Interviewer: The target is a bacterial LSM domain protein: MSKQLWNYLRSRVQVVTSDGKVIKGFVTDFIDEMDNDEQDEITILIDNPSPDEPTEISLFESEIISIKAIS

The starting binder is a nanobody: EVQLVESGGGLVQPGGSLRLSCAASGFTVSDVNIGWFRQAPGQEREFVALIFAGDGSTDYSDSAKGRFTISRDNAKNTVYLQMNSLKPEDTGVYFCAATDLDDYYASYYSYSYWGQGTQVTVSS

Folding the sequences together gives this model.
Amino acid sequence: MSKQLWNYLRSRVQVVTSDGKVIKGFVTDFIDEMDNDEQDEITILIDNPSPDEPTEISLFESEIISIKAIS
Amino acid sequence: EVQLVESGGGLVQPGGSLRLSCAASGFTVSDVNIGWFRQAPGQEREFVALIFAGDGSTDYSDSAKGRFTISRDNAKNTVYLQMNSLKPEDTGVYFCAATDLDDYYASYYSYSYWGQGTQVTVSS
């Protein structure tokens, strides 16, 4: 079932990825599968990233186990 | 010293059940996120289930949903994976893994500590 990722645009979220990582951040972008010729996709600006970690990440719907809005 | 020791693997027929244990020492299991992963020969390690620090909420991969249950026994400092309705494609080495204590408060993290694994074989 679709997670309807567009609903999280401009929301702070917690995401569990398909490889088990947990990400907290702010969704800055959403791309419809028709626009990128793949899947629905979000970009998350990661909260307080450490110097050795990415500052943002883009995830396709299939890479997301769970997503929820958080404060 | 932080250690994770898996046990409970074995040979089981399709449709059978196994319960895996992940005994932890050197830290308290409720303070960190604990995950179960599996790896079949020649394949990358695959996420199975996660239990969050604190309230113990859980998440599962699509292949595990409805069949596997992760749980935590704080008194024994142990995390379990109850596996029901096992299929041949569940065969592999199962690992438990823990995030670093500091990573619970981080906004992007992976698993720093890993057990040695326990073999699960589902075959008729």
């Amino acid at each position: 079932m679709s997670k309807q990722l567009w609903n999280y645009l401009r929301s702070r979220v917690q995401v569990v990825t398909s490889d088990g990582k947990v990400i907290k951040g702010f969704v800055t972008d959403f791309i419809d599968e028709m626009d990128n010729d793949e899947q629905d996709e979000i970009t998350i600006l990661i909260d307080n990233p450490s110097p050795d970690e990415p500052t943002e990440i883009s995830l396709f719907e299939s890479e997301i186990i769970s997503i929820k809005a958080i404060s | 010293e932080v250690q994770l020791v898996e046990s409970g693997g074995g040979l089981v027929q399709p449709g059978g059940s196994l319960r895996l244990s992940c005994a932890a020492s050197g830290f308290t299991v409720s303070d960190v996120n604990i995950g179960w992963f599996r790896q079949a020969p020649g394949q990358e390690r695959e996420f199975v289930a996660l239990i969050f620090a604190g309230d113990g909420s859980t998440d599962y991969s699509d292949s595990a949903k409805g069949r596997f249950t992760i749980s935590r026994d704080n008194a024994k400092n142990t995390v379990y994976l109850q596996m029901n309705s096992l299929k041949p494609e569940d065969t592999g080495v199962y690992f438990c893994a823990a995030t670093d204590l500091d990573d619970y408060y981080a906004s992007y993290y992976s698993y720093s500590y890993w057990g040695q694994g326990t073999q699960v074989t589902v075959s008729s």

Where do they meet?

Designer: Mainly along the target's strands, around Q14 to K24, I46, I65 and S66, plus nearby loops. The binder's CDR3 pairs backbone to backbone with target V22 and K24, while its CDR2 covers target V16. Numbering runs sequentially along each chain, not by an antibody scheme. Every structure and change in binding here is computed, not measured.

Interviewer: What happens in the first trial, with binder swaps T99->S and Y109->V?

Designer: Computed binding goes up, making this the current lead. In CDR3, V109 keeps the backbone hydrogen bond to target V22 but loses the tyrosine's packing there. Position 99 has no lasting contact either way, so the contacts don't explain the gain.

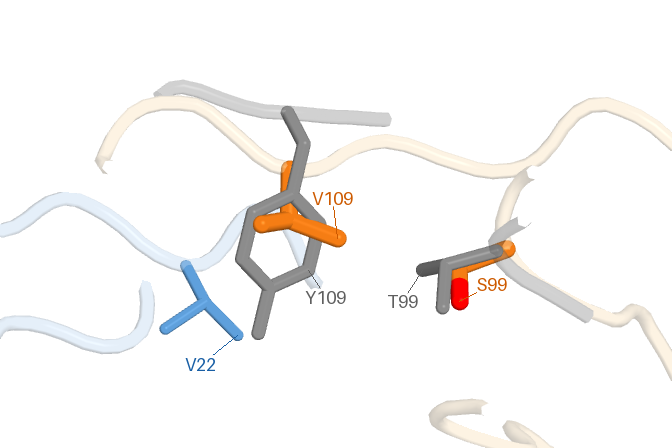
Y109->V and T99->S with target V22; old side chains are gray, new ones orange and target residues blue. Each close-up shows one of several predicted models, with close polar atoms joined by dashes; only those that persist from model to model count as bonds in the text.

Interviewer: And N33->V with A106->W?

Designer: Computed binding holds about level, so neither is kept. The CDR3 tryptophan lies against target N48 through P51, while CDR1 position 33 stops grazing target V22. Binder V109 gains packing with target V22, and binder S110 loses it with target K21. Covering more surface need not help.

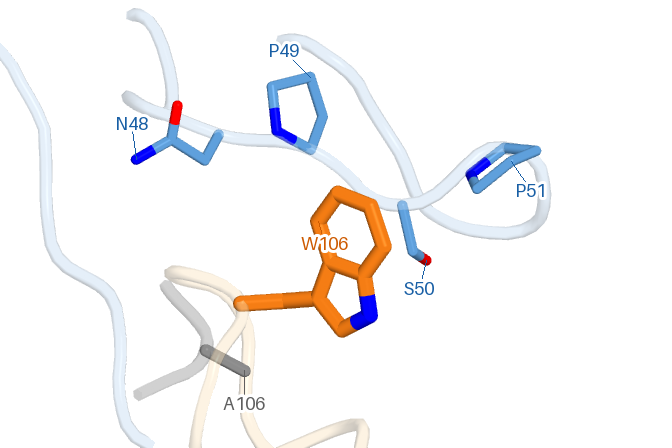
A106->W with target N48, P49, S50 and P51.

Interviewer: What about N33->H and Y104->P?

Designer: Computed binding goes up, and both join the current lead. H33 only brushes target V22, as asparagine does, and position 104 stays off the target. Binder V109 now rests against target V22, while framework F47 leaves target I65. Proline may stiffen CDR3, but neither swap is tested alone.

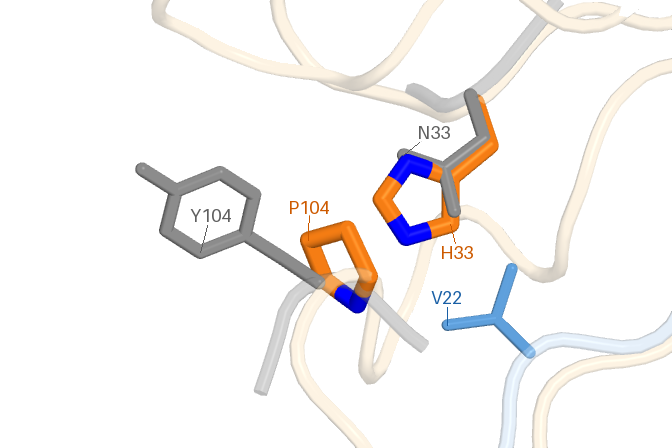
N33->H and Y104->P with target V22.

Interviewer: How do Y108->V and Y111->N fare?

Designer: Computed binding goes down sharply, and the current lead stands. Valine keeps target I23, I46 and E53 but misses K21 and P54, which the ring reaches. N111 loses the hydrogen bond to target G20's backbone. Either CDR3 loss could matter.

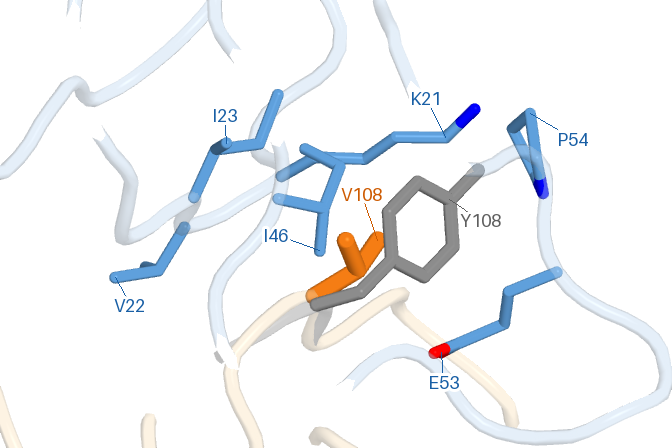
Y108->V with target K21, I23, I46, E53 and P54.

Interviewer: And Y105->D with A106->S?

Designer: There is little change in computed binding, so both are dropped. Position 105 gives up a glancing contact with target K24, and S106 gains one with target E53. This stretch of CDR3 looks peripheral.

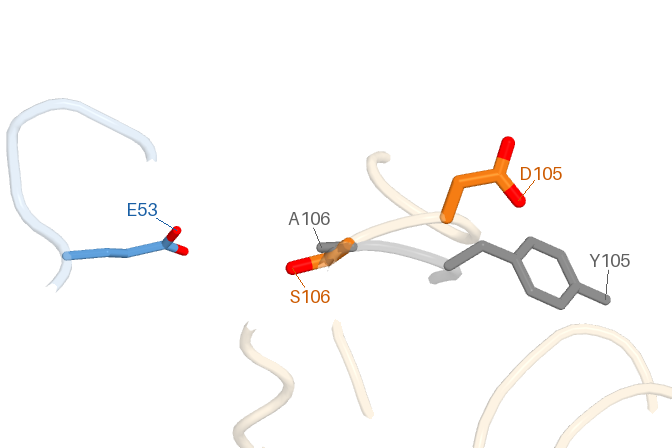
Y105->D and A106->S with target E53.

Interviewer: What if A106->S comes with L101->P?

Designer: Computed binding again stays about the same, and the current lead remains. CDR3 position 101 has no steady hold on the target as either residue, and S106 merely skims target E53.

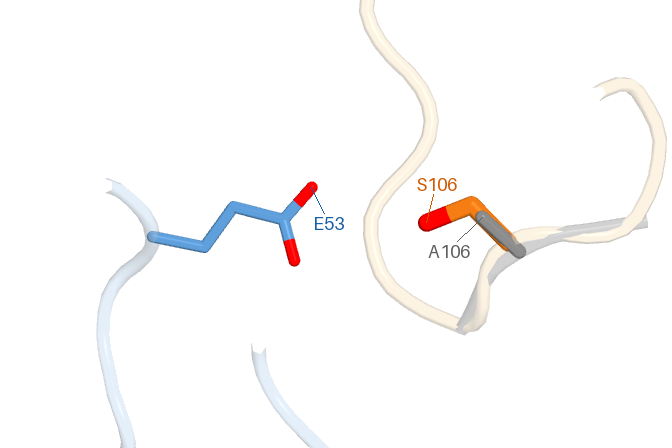
A106->S with target E53.

Interviewer: What do Y105->D, A106->G and V109->P do?

Designer: They send computed binding far down and are discarded. D105 gains a salt bridge and backbone hydrogen bond with target K24, and G106 grazes the target. But proline has no amide hydrogen, and the backbone bond to target V22 disappears. That loss plausibly outweighs the gains.

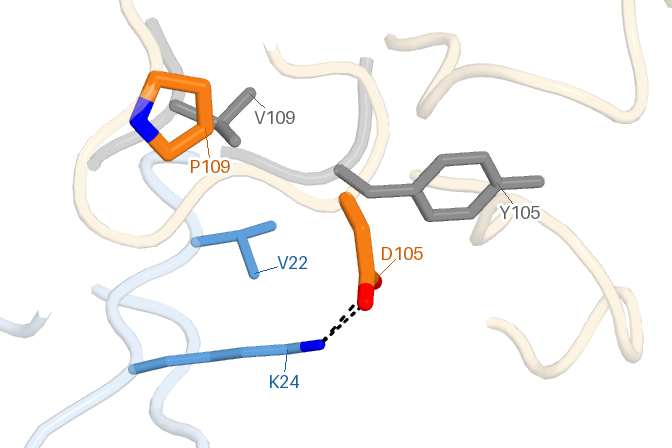
V109->P and Y105->D with target V22 and K24.

Interviewer: And F52->L with V109->Y?

Designer: Computed binding goes down, so neither stays. In CDR2, phenylalanine spans target Q14, V16 and V22, whereas leucine reaches only V22. Y109 makes the same contacts as valine. The lost coverage is a likely cause, though the tyrosine may contribute.

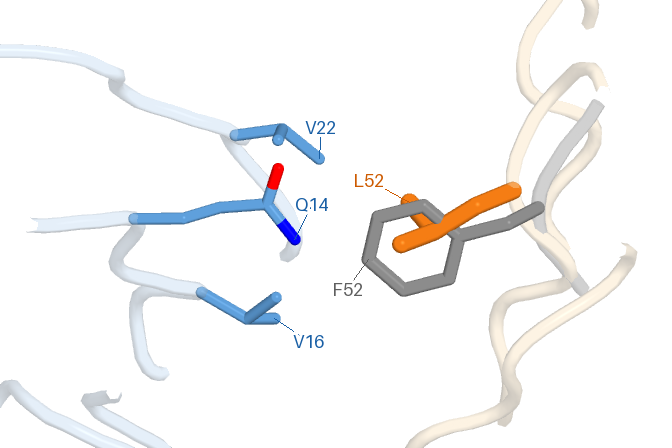
F52->L with target Q14, V16 and V22.

Interviewer: How about L50->W and Y108->Q?

Designer: Computed binding goes down steeply, leaving the current lead in place. The variant cannot be placed reliably, so its contacts are unknown. Tryptophan may crowd target V16, where CDR2's leucine sits, and glutamine lacks the ring that covers target I23 and I46.

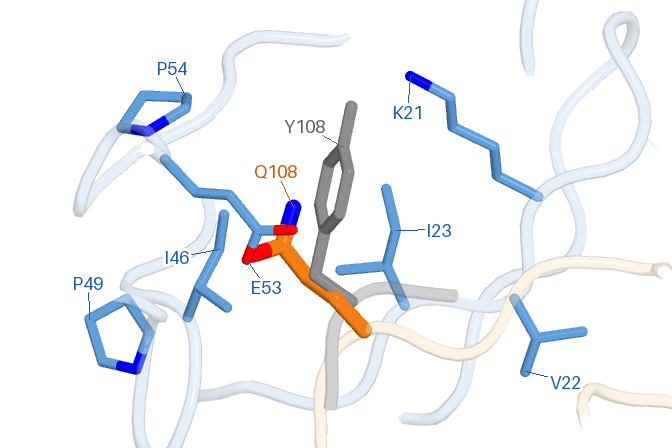
Y108->Q with target K21, I23, I46, E53 and P54.

Interviewer: What comes of G54->S and V109->Y?

Designer: Computed binding goes down a long way, and both are rejected. CDR2 position 54 stays clear of the target, and Y109 preserves the bond and packing with target V22, so contacts offer no explanation. Glycine might allow a turn that serine strains.

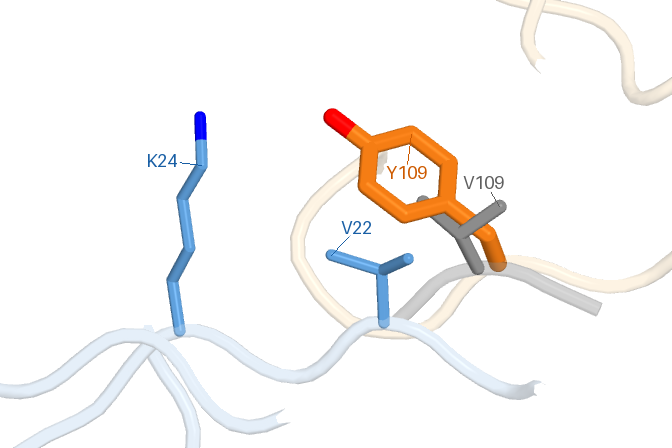
V109->Y with target V22 and K24.

Interviewer: And Y105->S with Y108->D?

Designer: This trial takes computed binding far down, so nothing carries forward. No dependable pose emerges. Y105 only brushes target K24, but Y108 covers target I23 and I46 beside E53. Aspartate there would put a negative charge against hydrophobic and acidic neighbours, probably a poor match.

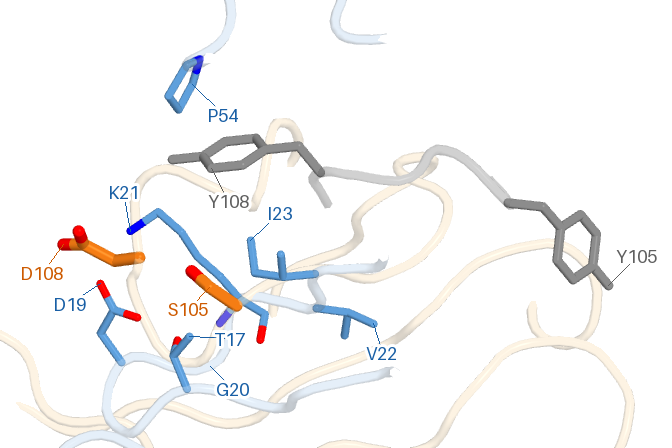
Y108->D and Y105->S laid onto the earlier design's pose, with target K21, V22, I23 and P54.

Interviewer: What about H33->E and S107->V?

Designer: Computed binding goes down heavily, and the current lead holds. Serine hydrogen-bonds to the backbones of target K24 and D47; valine loses both bonds and leans on target I46. Binder Y108 loses target I46 and P54, suggesting a displaced loop. E33 also gives up a faint contact with target V22.

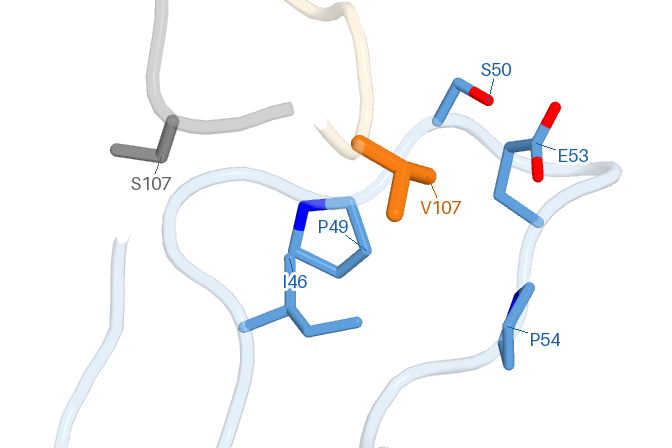
S107->V, with the old binder laid onto the new pose, and target I46, E53 and P54.

Interviewer: How do S107->Y and Y111->D turn out?

Designer: Down goes computed binding, by a wide margin, and neither is kept. With no trustworthy pose, I can only infer that tyrosine is too bulky beside target K24 and D47, or that aspartate cannot replace the ring over target G20.

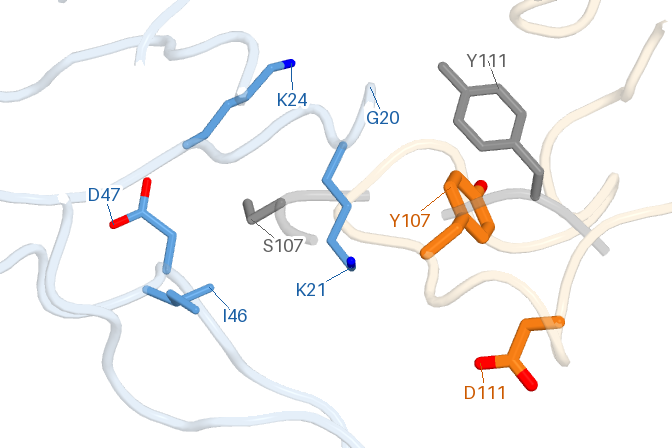
S107->Y and Y111->D laid onto the earlier design's pose, with target G20, K24 and D47.

Interviewer: And S107->N with Y108->N?

Designer: Computed binding goes down, so the pair is set aside. N107 preserves serine's bonds to target K24 and D47, but N108 retains only target I46 from the tyrosine's broad patch. That points toward the missing ring.

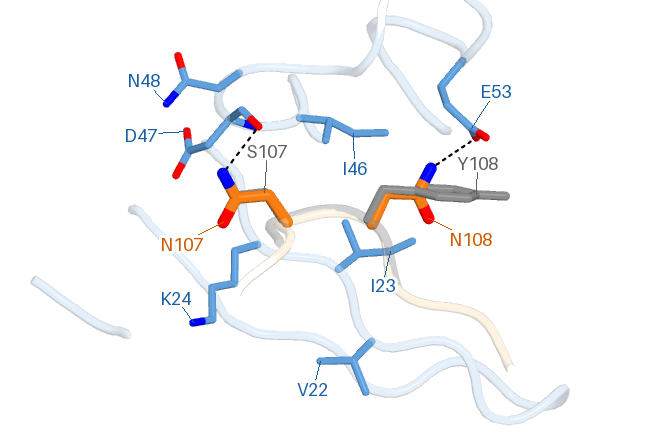
S107->N and Y108->N with target I23, K24, I46 and D47.

Interviewer: What follows from S107->L, V109->W and S110->K?

Designer: Computed binding goes down greatly, and none is adopted. L107 loses the bonds to target K24 and D47, and K110 no longer grazes target K21. W109 keeps its backbone bond and reaches target I46 and E53, hydrogen-bonding to the latter, while binder Y108 loses target E53 and P54. The added bulk seems to rearrange CDR3.

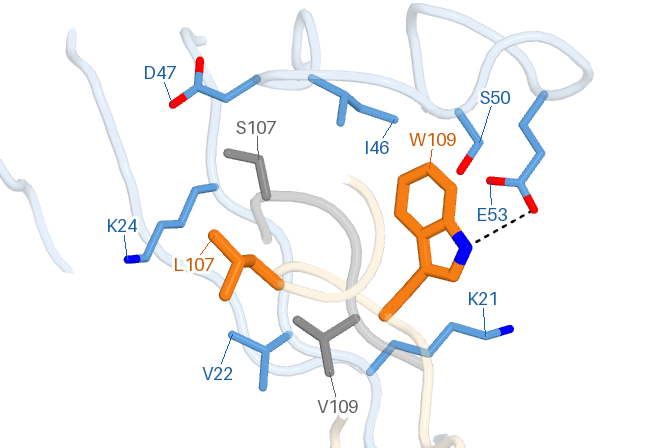
V109->W and S107->L with target V22, K24, I46, D47 and E53.

Interviewer: And A53->P, A106->S and S110->T?

Designer: Computed binding goes up, and this becomes the current lead. Threonine, with its extra methyl, settles against target K21, which serine only brushes. S106 skims target E53, CDR2's P53 makes no stable contact, and binder F47 regains target I65. Closer packing may help, but no single swap can take the credit.

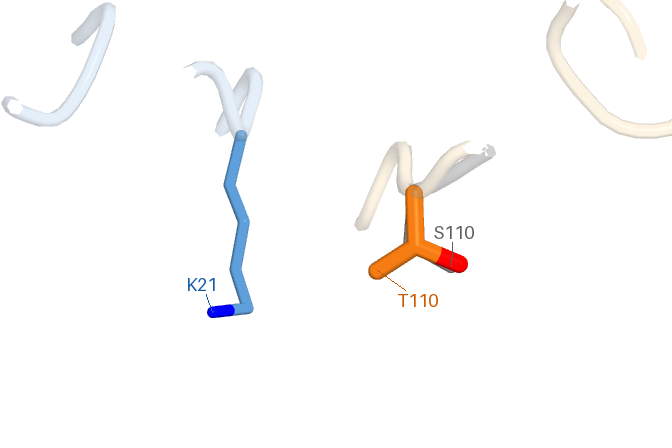
S110->T with target K21.

Interviewer: Which design is best overall?

Designer: That one, carrying N33->H, A53->P, T99->S, Y104->P, A106->S, Y109->V and S110->T. Its computed binding is far above the start's, and its interface is predicted with confidence.

Its sequence is: EVQLVESGGGLVQPGGSLRLSCAASGFTVSDVHIGWFRQAPGQEREFVALIFPGDGSTDYSDSAKGRFTISRDNAKNTVYLQMNSLKPEDTGVYFCAASDLDDPYSSYVTYSYWGQGTQVTVSS

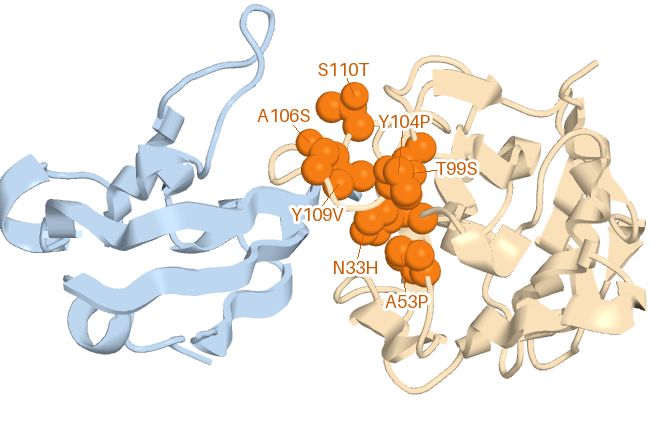
The final complex, with the target pale blue, the binder pale orange and side chains that differ from the start as orange spheres.

Interviewer: What does this target want from a binder?

Designer: The predictions favor a CDR3 whose backbone pairs with target K24 and V22 through binder positions 107 and 109. They suggest a small polar residue at 107, a tyrosine at 108 across target I23 and I46, and a compact valine at 109. Binder T110 lies against target K21, and binder Y111 covers and hydrogen-bonds to target G20.

Outside CDR3, the favored designs keep hydrophobic L50 and aromatic F52 over target V16, F47 across target S18 to G20 and I65, and D59 hydrogen-bonded to target S66. Proline is accommodated away from the interface, at binder 53 and 104.

Because the swaps come in groups, each preference is an inference. Still, the predictions argue against proline at 109, larger hydrophobic residues at 107, removing the rings at 52, 108 or 111, and trading backbone pairing for new contacts at the rim.